# Side-chain changes in a minibinder against a bacterial prohead protease

The binder covered a face of the bacterial prohead protease built mainly from β-strands, with neighbouring loops and part of an N-terminal helix. Nonpolar side chains lay among charged and polar ones across this surface.

Target sequence: MNIKQHLLNTLKTDSVLNLTGDKKVHFIHANNPIAPYIEYMVISETGAEYSEGKENYTKYTVQVDIFSLGNYSELENEIKSVLINAGYCRDQAIDLYENKTGLYHKVMRFNISLPY

Starting sequence of the 94-residue minibinder: QVKYDEDKLTEESAIAIVSGLSPEVGAYLKRNIDTQKMDLADAAKDKGVSPKEVAKMFKNFLKEAMREFLLYLRKEARGLDPDEVTKEDIERFQ

This is the structural model for those sequences.
Amino acid sequence: MNIKQHLLNTLKTDSVLNLTGDKKVHFIHANNPIAPYIEYMVISETGAEYSEGKENYTKYTVQVDIFSLGNYSELENEIKSVLINAGYCRDQAIDLYENKTGLYHKVMRFNISLPY
Amino acid sequence: QVKYDEDKLTEESAIAIVSGLSPEVGAYLKRNIDTQKMDLADAAKDKGVSPKEVAKMFKNFLKEAMREFLLYLRKEARGLDPDEVTKEDIERFQ
Repeated sequence: MNIKQHLLNTLKTDSVLNLTGDKKVHFIHANNPIAPYIEYMVISETGAEYSEGKENYTKYTVQVDIFSLGNYSELENEIKSVLINAGYCRDQAIDLYENKTGLYHKVMRFNISLPY
Repeated sequence: QVKYDEDKLTEESAIAIVSGLSPEVGAYLKRNIDTQKMDLADAAKDKGVSPKEVAKMFKNFLKEAMREFLLYLRKEARGLDPDEVTKEDIERFQ
């Protein structure tokens, strides 16, 4: 399964969408979003990994961003939950602030290894 | 059709190419580059990742980010749904 499709299908669930302002997840750039909103992208694709020396896997690092005027803990936790349940592992998270829009910005990175 | 040499890609040239197509999307690329620098700085400090490995990781990030941002812009320009995954998307903008 393609990593972009895998990520989109994992995020695009009622439990996540109902916590967003616009009931969407946005690839790269949200056009006219309603906060809180989500953007996603693939950050990297690294070489094959072997499980028990027999199979080739590709490790993907992906990024999910939350933009919000206020508290986003419930949305953040739900995104973590759906991704972990789908086999993603949490990698790194960064808290930022978007001066131009006045939005809080959470950057979350996850990785997953998928077979070829 | 945007043409560039991935192996000679720099932060500055990537931002220039994308911003030339869309200043707003170019600003998003710059934000993601800045975020990646912060992540790699943490990896160097906390996990002992060497400067040589950091440079390689940044170059790989820049290649992938460029592919993703140009894919978005291509779909936007064609009036396509950016969230619809196509066979072309799977083949990574070639």

Nothing was tested at the bench, so all structures and effects on binding are a model's predictions. Each mutant was compared with its parent sequence, the best design up to that point.

## K47L

K47L was predicted to impair binding severely. Binder Lys47, in helix 2, had only grazed target Asp91, yet the mutant could not be placed reliably. So slight a contact did not explain the loss.

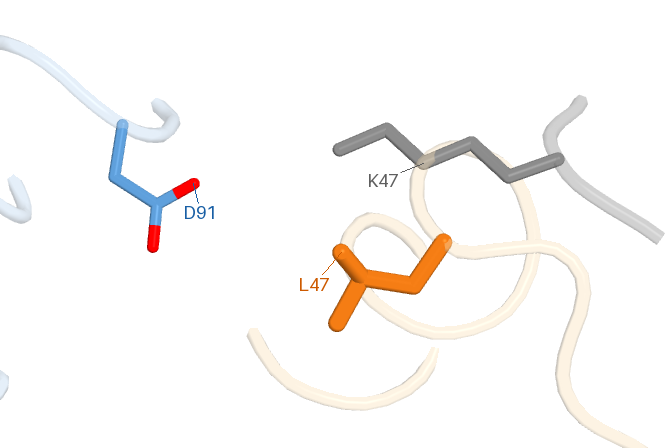
K47L is overlaid on the parent's pose near target Asp91, with the old side chain gray, the new one orange and target residues blue. Throughout, dashed lines are the polar contacts of just the one model drawn; the text goes by what most predictions agree on, which may be fewer bonds.

## A65W

A65W came out behind in the prediction. Binder Ala65, in helix 3, had brushed target Met41. Tryptophan found no lasting contact and the binder sat differently, perhaps because the bulky ring did not fit.

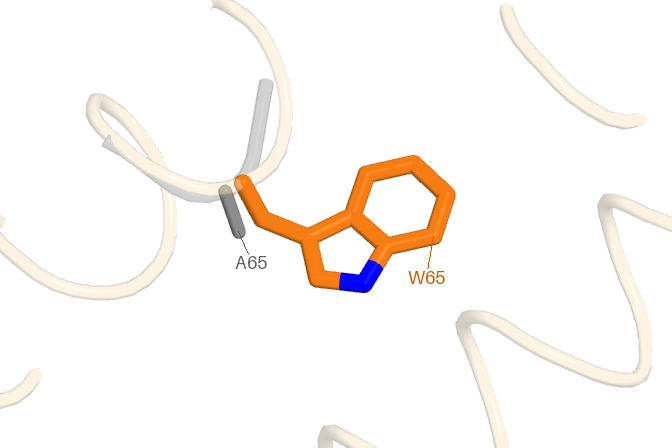
A65W is shown with the parent binder laid onto the new pose.

## R31T, F69I and P82F

Together, R31T, F69I and P82F were expected to reduce affinity sharply. Binder Arg31 had formed a salt bridge with target Glu39 and rested against Phe67 and His105. Binder Phe69 had covered target Ile28 and Met41, while the binder's loop residue Pro82 met target Phe27. The mutant's placement was uncertain, and no single change could be blamed.

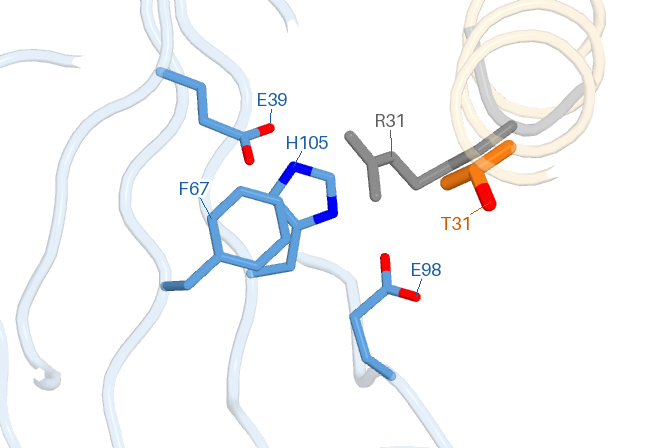
R31T is shown with target Glu39, Phe67, Glu98 and His105.

## F61M

With F61M, the modelled interaction got much weaker. Binder Phe61, in helix 3, had leaned on target Ile43, and the mutant had no dependable pose. Methionine is also nonpolar, but its flexible chain may have been a poor substitute for a flat ring.

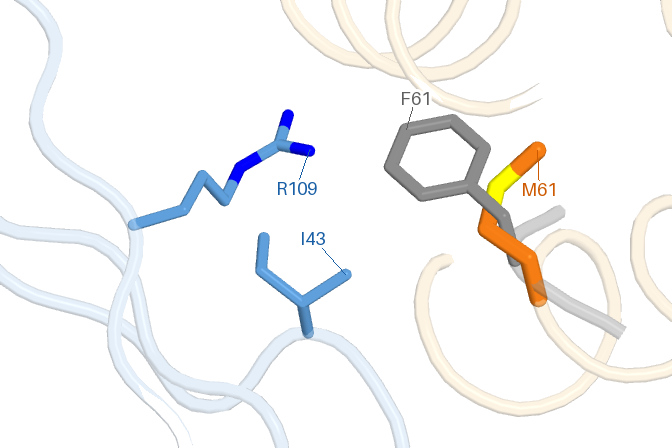
F61M is shown with target Ile43 and Arg109.

## D83I

The D83I mutant was expected to be a far weaker binder. Asp83, in a binder loop, had hydrogen-bonded to the backbone of target Phe27. An isoleucine side chain cannot do so, which may explain why no convincing pose emerged.

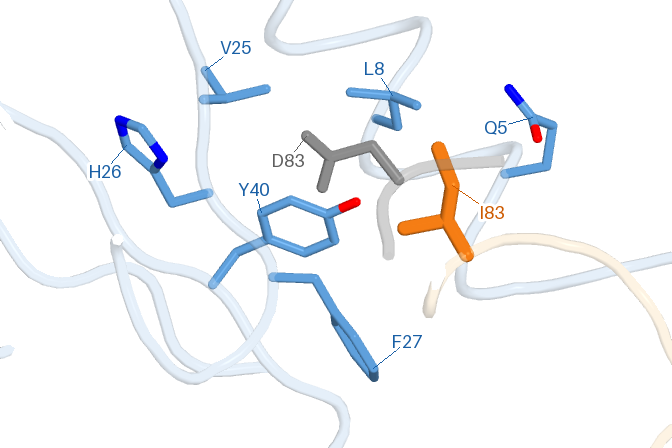
D83I is shown with target residues including Leu8, Phe27 and Tyr40.

## Y28E

Y28E came out far behind in the prediction. Binder Tyr28, in helix 2, had lain against target His29 and Glu39. The mutant could not be positioned with confidence, possibly because target Glu39 repelled the new negative charge.

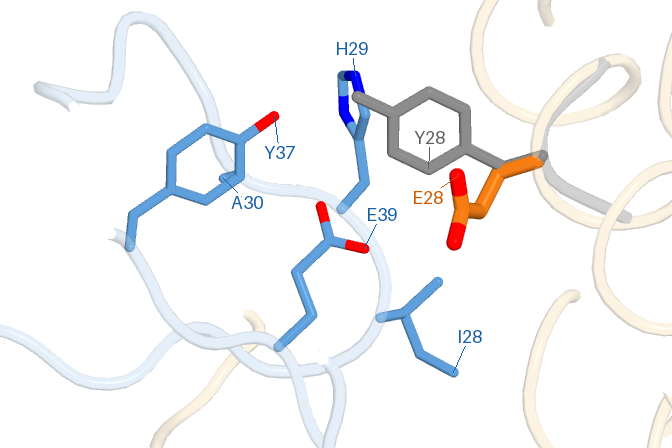
Y28E is overlaid on the parent's pose near target residues including His29 and Glu39.

## E64L

E64L was predicted to improve binding greatly and entered the parent sequence. Binder Leu64, in helix 3, touched target Val42, Ile43 and Ser44, just as glutamate had. The likely benefit was covering a largely nonpolar patch without the cost of stripping water from a charge. Elsewhere, binder Asn32 reached target Met41, while binder Glu68 lost its hydrogen bond to the backbone of target Val42.

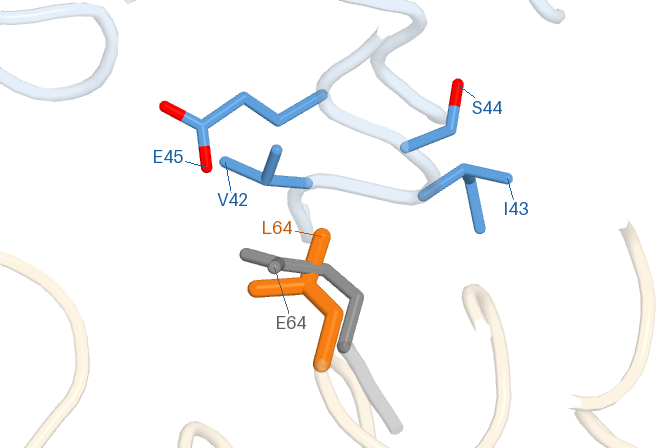
E64L is shown with target Val42, Ile43, Ser44 and Glu45.

## R92E

R92E was expected to reduce affinity. Reversing this charge in helix 4 removed binder Arg92's salt bridge to target Glu45, a plausible cause. Binder Leu64 also lost contact with target Ile43, and binder Asp89 its salt bridge to target Lys4.

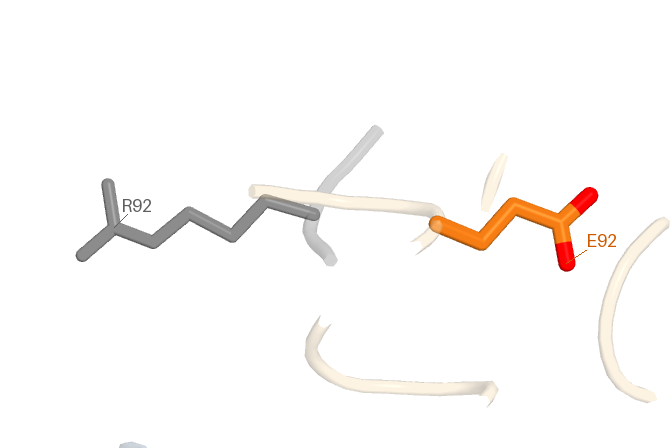
R92E is shown with the parent binder laid onto the new pose.

## Y28Q, F69R and E84W

Combining Y28Q, F69R and E84W made the modelled interaction much weaker, with no reliable pose. Binder Tyr28 had touched target His29, whereas binder Glu84 had no regular partner. Replacing binder Phe69 with a charge beside target Ile28 and Met41 may have been costly, but that change was not tested alone.

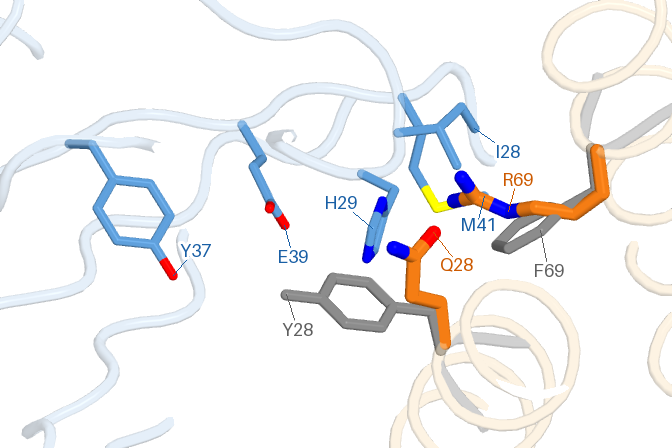
Y28Q and F69R are overlaid on the parent's pose near target residues including Ile28, His29 and Met41.

## F61W

F61W was predicted to impair binding greatly. Binder Trp61 still met target Ile43, but binder Asn32, Met38 and Leu64 lost their respective contacts with target Met41, Ile94 and Val42. Taken with F61M, this suggested that shape mattered here as well as hydrophobicity.

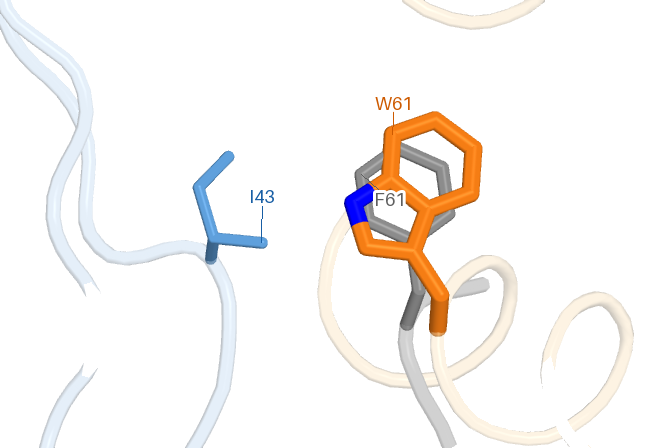
F61W is shown with target Ile43.

## D39F

D39F was expected to enhance affinity substantially and joined E64L in the parent sequence. Binder Asp39, in helix 2, had touched target Gln92 and formed a salt bridge with target Arg109. Phenylalanine kept both neighbours, added target Ala93, Ile94 and Val107, and hydrogen-bonded through its backbone to target Gln92. Broader nonpolar packing apparently outweighed the lost ion pair, even though binder Arg31 also left target His105 and binder Asp42 lost a hydrogen bond to target Gln92.

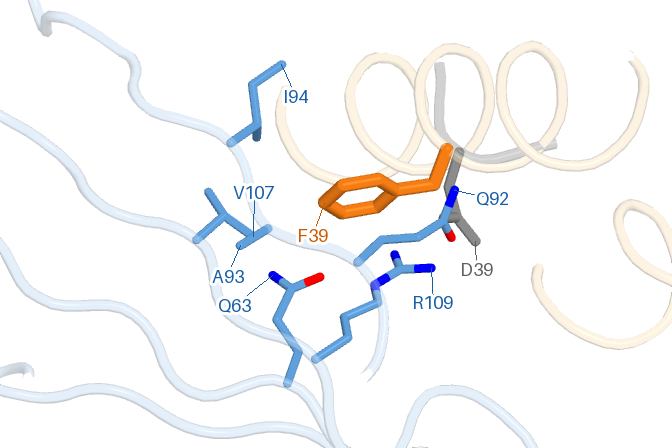
D39F is shown with target Gln63, Gln92, Ala93, Ile94, Val107 and Arg109.

## R92L

The R92L mutant was expected to be a weaker binder. In this parent, binder Arg92 only skimmed target Glu45, and leucine made no persistent contact. Binder Met38 and Glu68 gained contacts with target Leu96 and Val42, respectively, so contacts alone explained little. Both replacements of Arg92 may have sacrificed a useful electrostatic attraction.

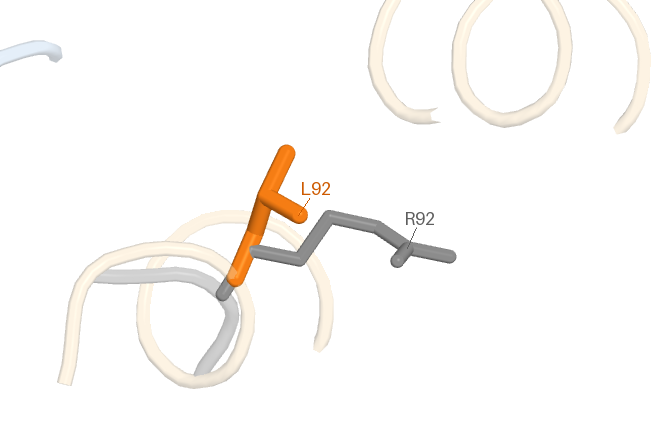
R92L is shown in close-up.

## R31N, L64Y and F93W

The mutant carrying R31N, L64Y and F93W came out behind in the prediction. Binder Asn31 lost the salt bridge that arginine made in this parent with target Glu98. Binder Tyr64 left target Val42 and Ile43, lying against Ser44 and Glu45. Binder Trp93, in helix 4, kept phenylalanine's contacts with target Ile3, Lys4, Val42 and Tyr60 and added Ser44 and Glu45. Binder Lys75 also approached the like-charged target Lys4. These effects could not be separated.

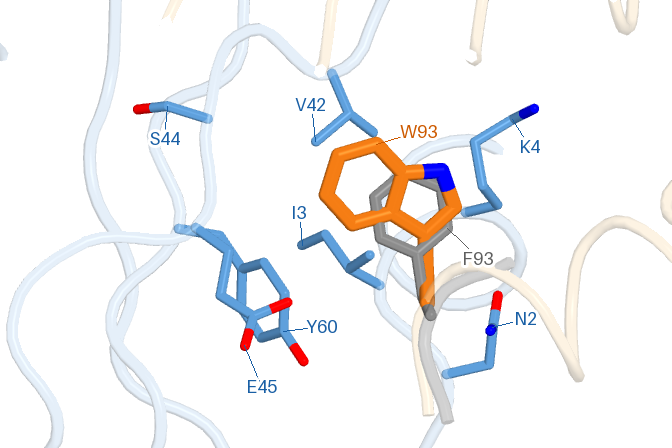
F93W is shown with target residues including Ile3, Lys4, Val42 and Tyr60.

## Y28T, D42M and E68Q

With Y28T, D42M and E68Q, the modelled interaction got stronger, and all three were carried forward. Binder Thr28 hydrogen-bonded to target His29, where tyrosine had simply packed. In helix 2, binder Met42 covered target Gln92 and Ile94, whereas aspartate had hardly reached Gln92. In helix 3, binder Gln68 gave up glutamate's salt bridge to target Lys4, kept target Phe27, and added Ile28 and Val42, with a hydrogen bond to the latter's backbone.

Binder Val25 also replaced Glu24 against target His29, and binder Arg31 switched from target Glu98 back to Glu39 and Phe67. The credit belonged to the set as a whole.

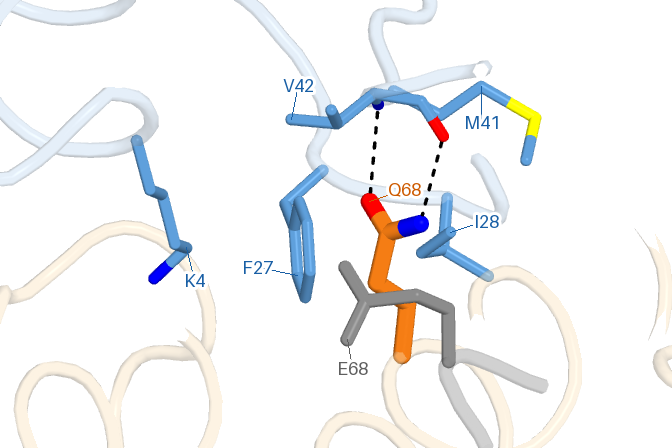
E68Q is shown with target Lys4, Phe27, Ile28, Met41 and Val42.

## D89S

D89S left predicted binding about the same and was not kept. Serine removed the salt bridge from binder Asp89, in helix 4, to target Lys4. Binder Pro82 and Asp83 also lost hydrogen bonds to target Lys4 and Tyr40, respectively. Binder Lys75 no longer sat near target Lys4, so reduced repulsion may have compensated.

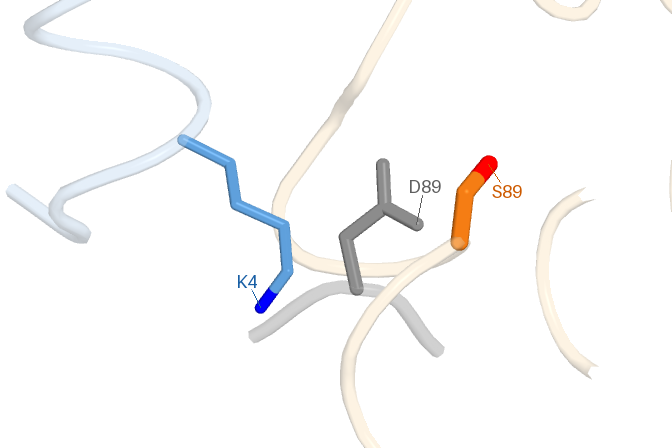
D89S is shown with target Lys4.

## L64V

L64V came out roughly level in the prediction, and the parent sequence stood. Binder Leu64 had touched target Val42 and Ser44, while valine touched Val42 and Ile43. Either aliphatic side chain seemed to suit this patch. Binder Lys75 and Phe93 both drew away from target Lys4.

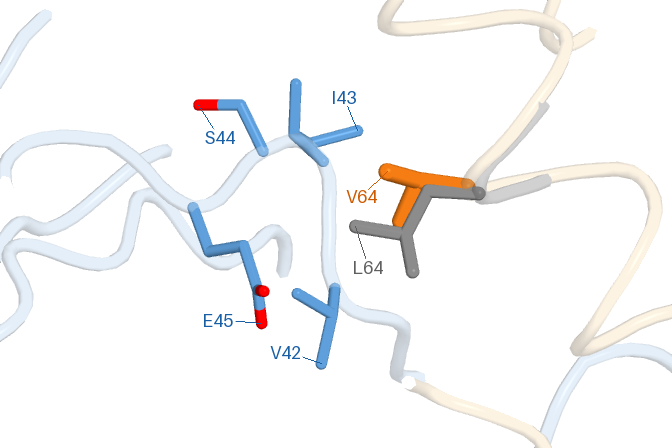
L64V is shown with target Val42, Ile43, Ser44 and Glu45.

## The resulting design

The best design carried Y28T, D39F, D42M, E64L and E68Q. Its interface was modelled with confidence, and it was expected to be a far stronger binder than the start.

Final sequence: QVKYDEDKLTEESAIAIVSGLSPEVGATLKRNIDTQKMFLAMAAKDKGVSPKEVAKMFKNFLKLAMRQFLLYLRKEARGLDPDEVTKEDIERFQ

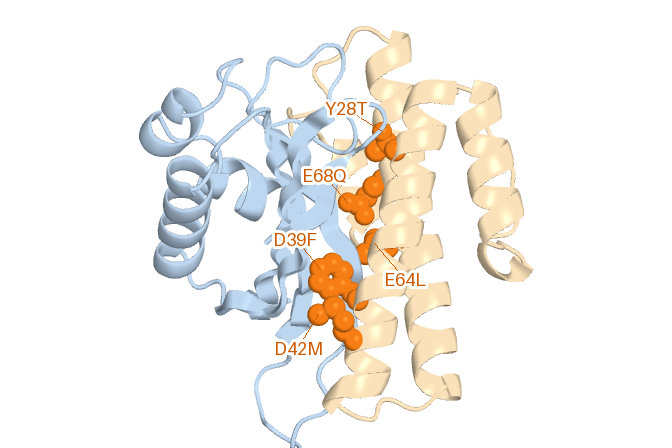
The final complex is shown with the target pale blue, the binder pale orange and side chains that differ from the start as orange spheres.

## What this target wants from a binder

The predictions most clearly favored nonpolar side chains over acidic ones at two binder positions facing the strands: phenylalanine at 39, against target Ala93, Ile94 and Val107, and leucine or valine at 64, beside target Val42. Binder Thr28, Met42 and Gln68 were favored as a group, combining hydrogen bonds with further packing.

They also favored keeping binder Phe61 against target Ile43, binder Asp83 at the backbone of target Phe27, and binder Arg92 near target Glu45, along with the binder's small Ala65 and, for unclear reasons, its Lys47. Binder Arg31 and Phe69 remained in the interface, but were varied only in combinations.

The changes to avoid on the binder were glutamate at 28 or 92, tryptophan at 61 or 65, and methionine at 61. Added hydrophobicity was no general remedy, since at positions 47, 83 and 92 it was predicted to impair binding.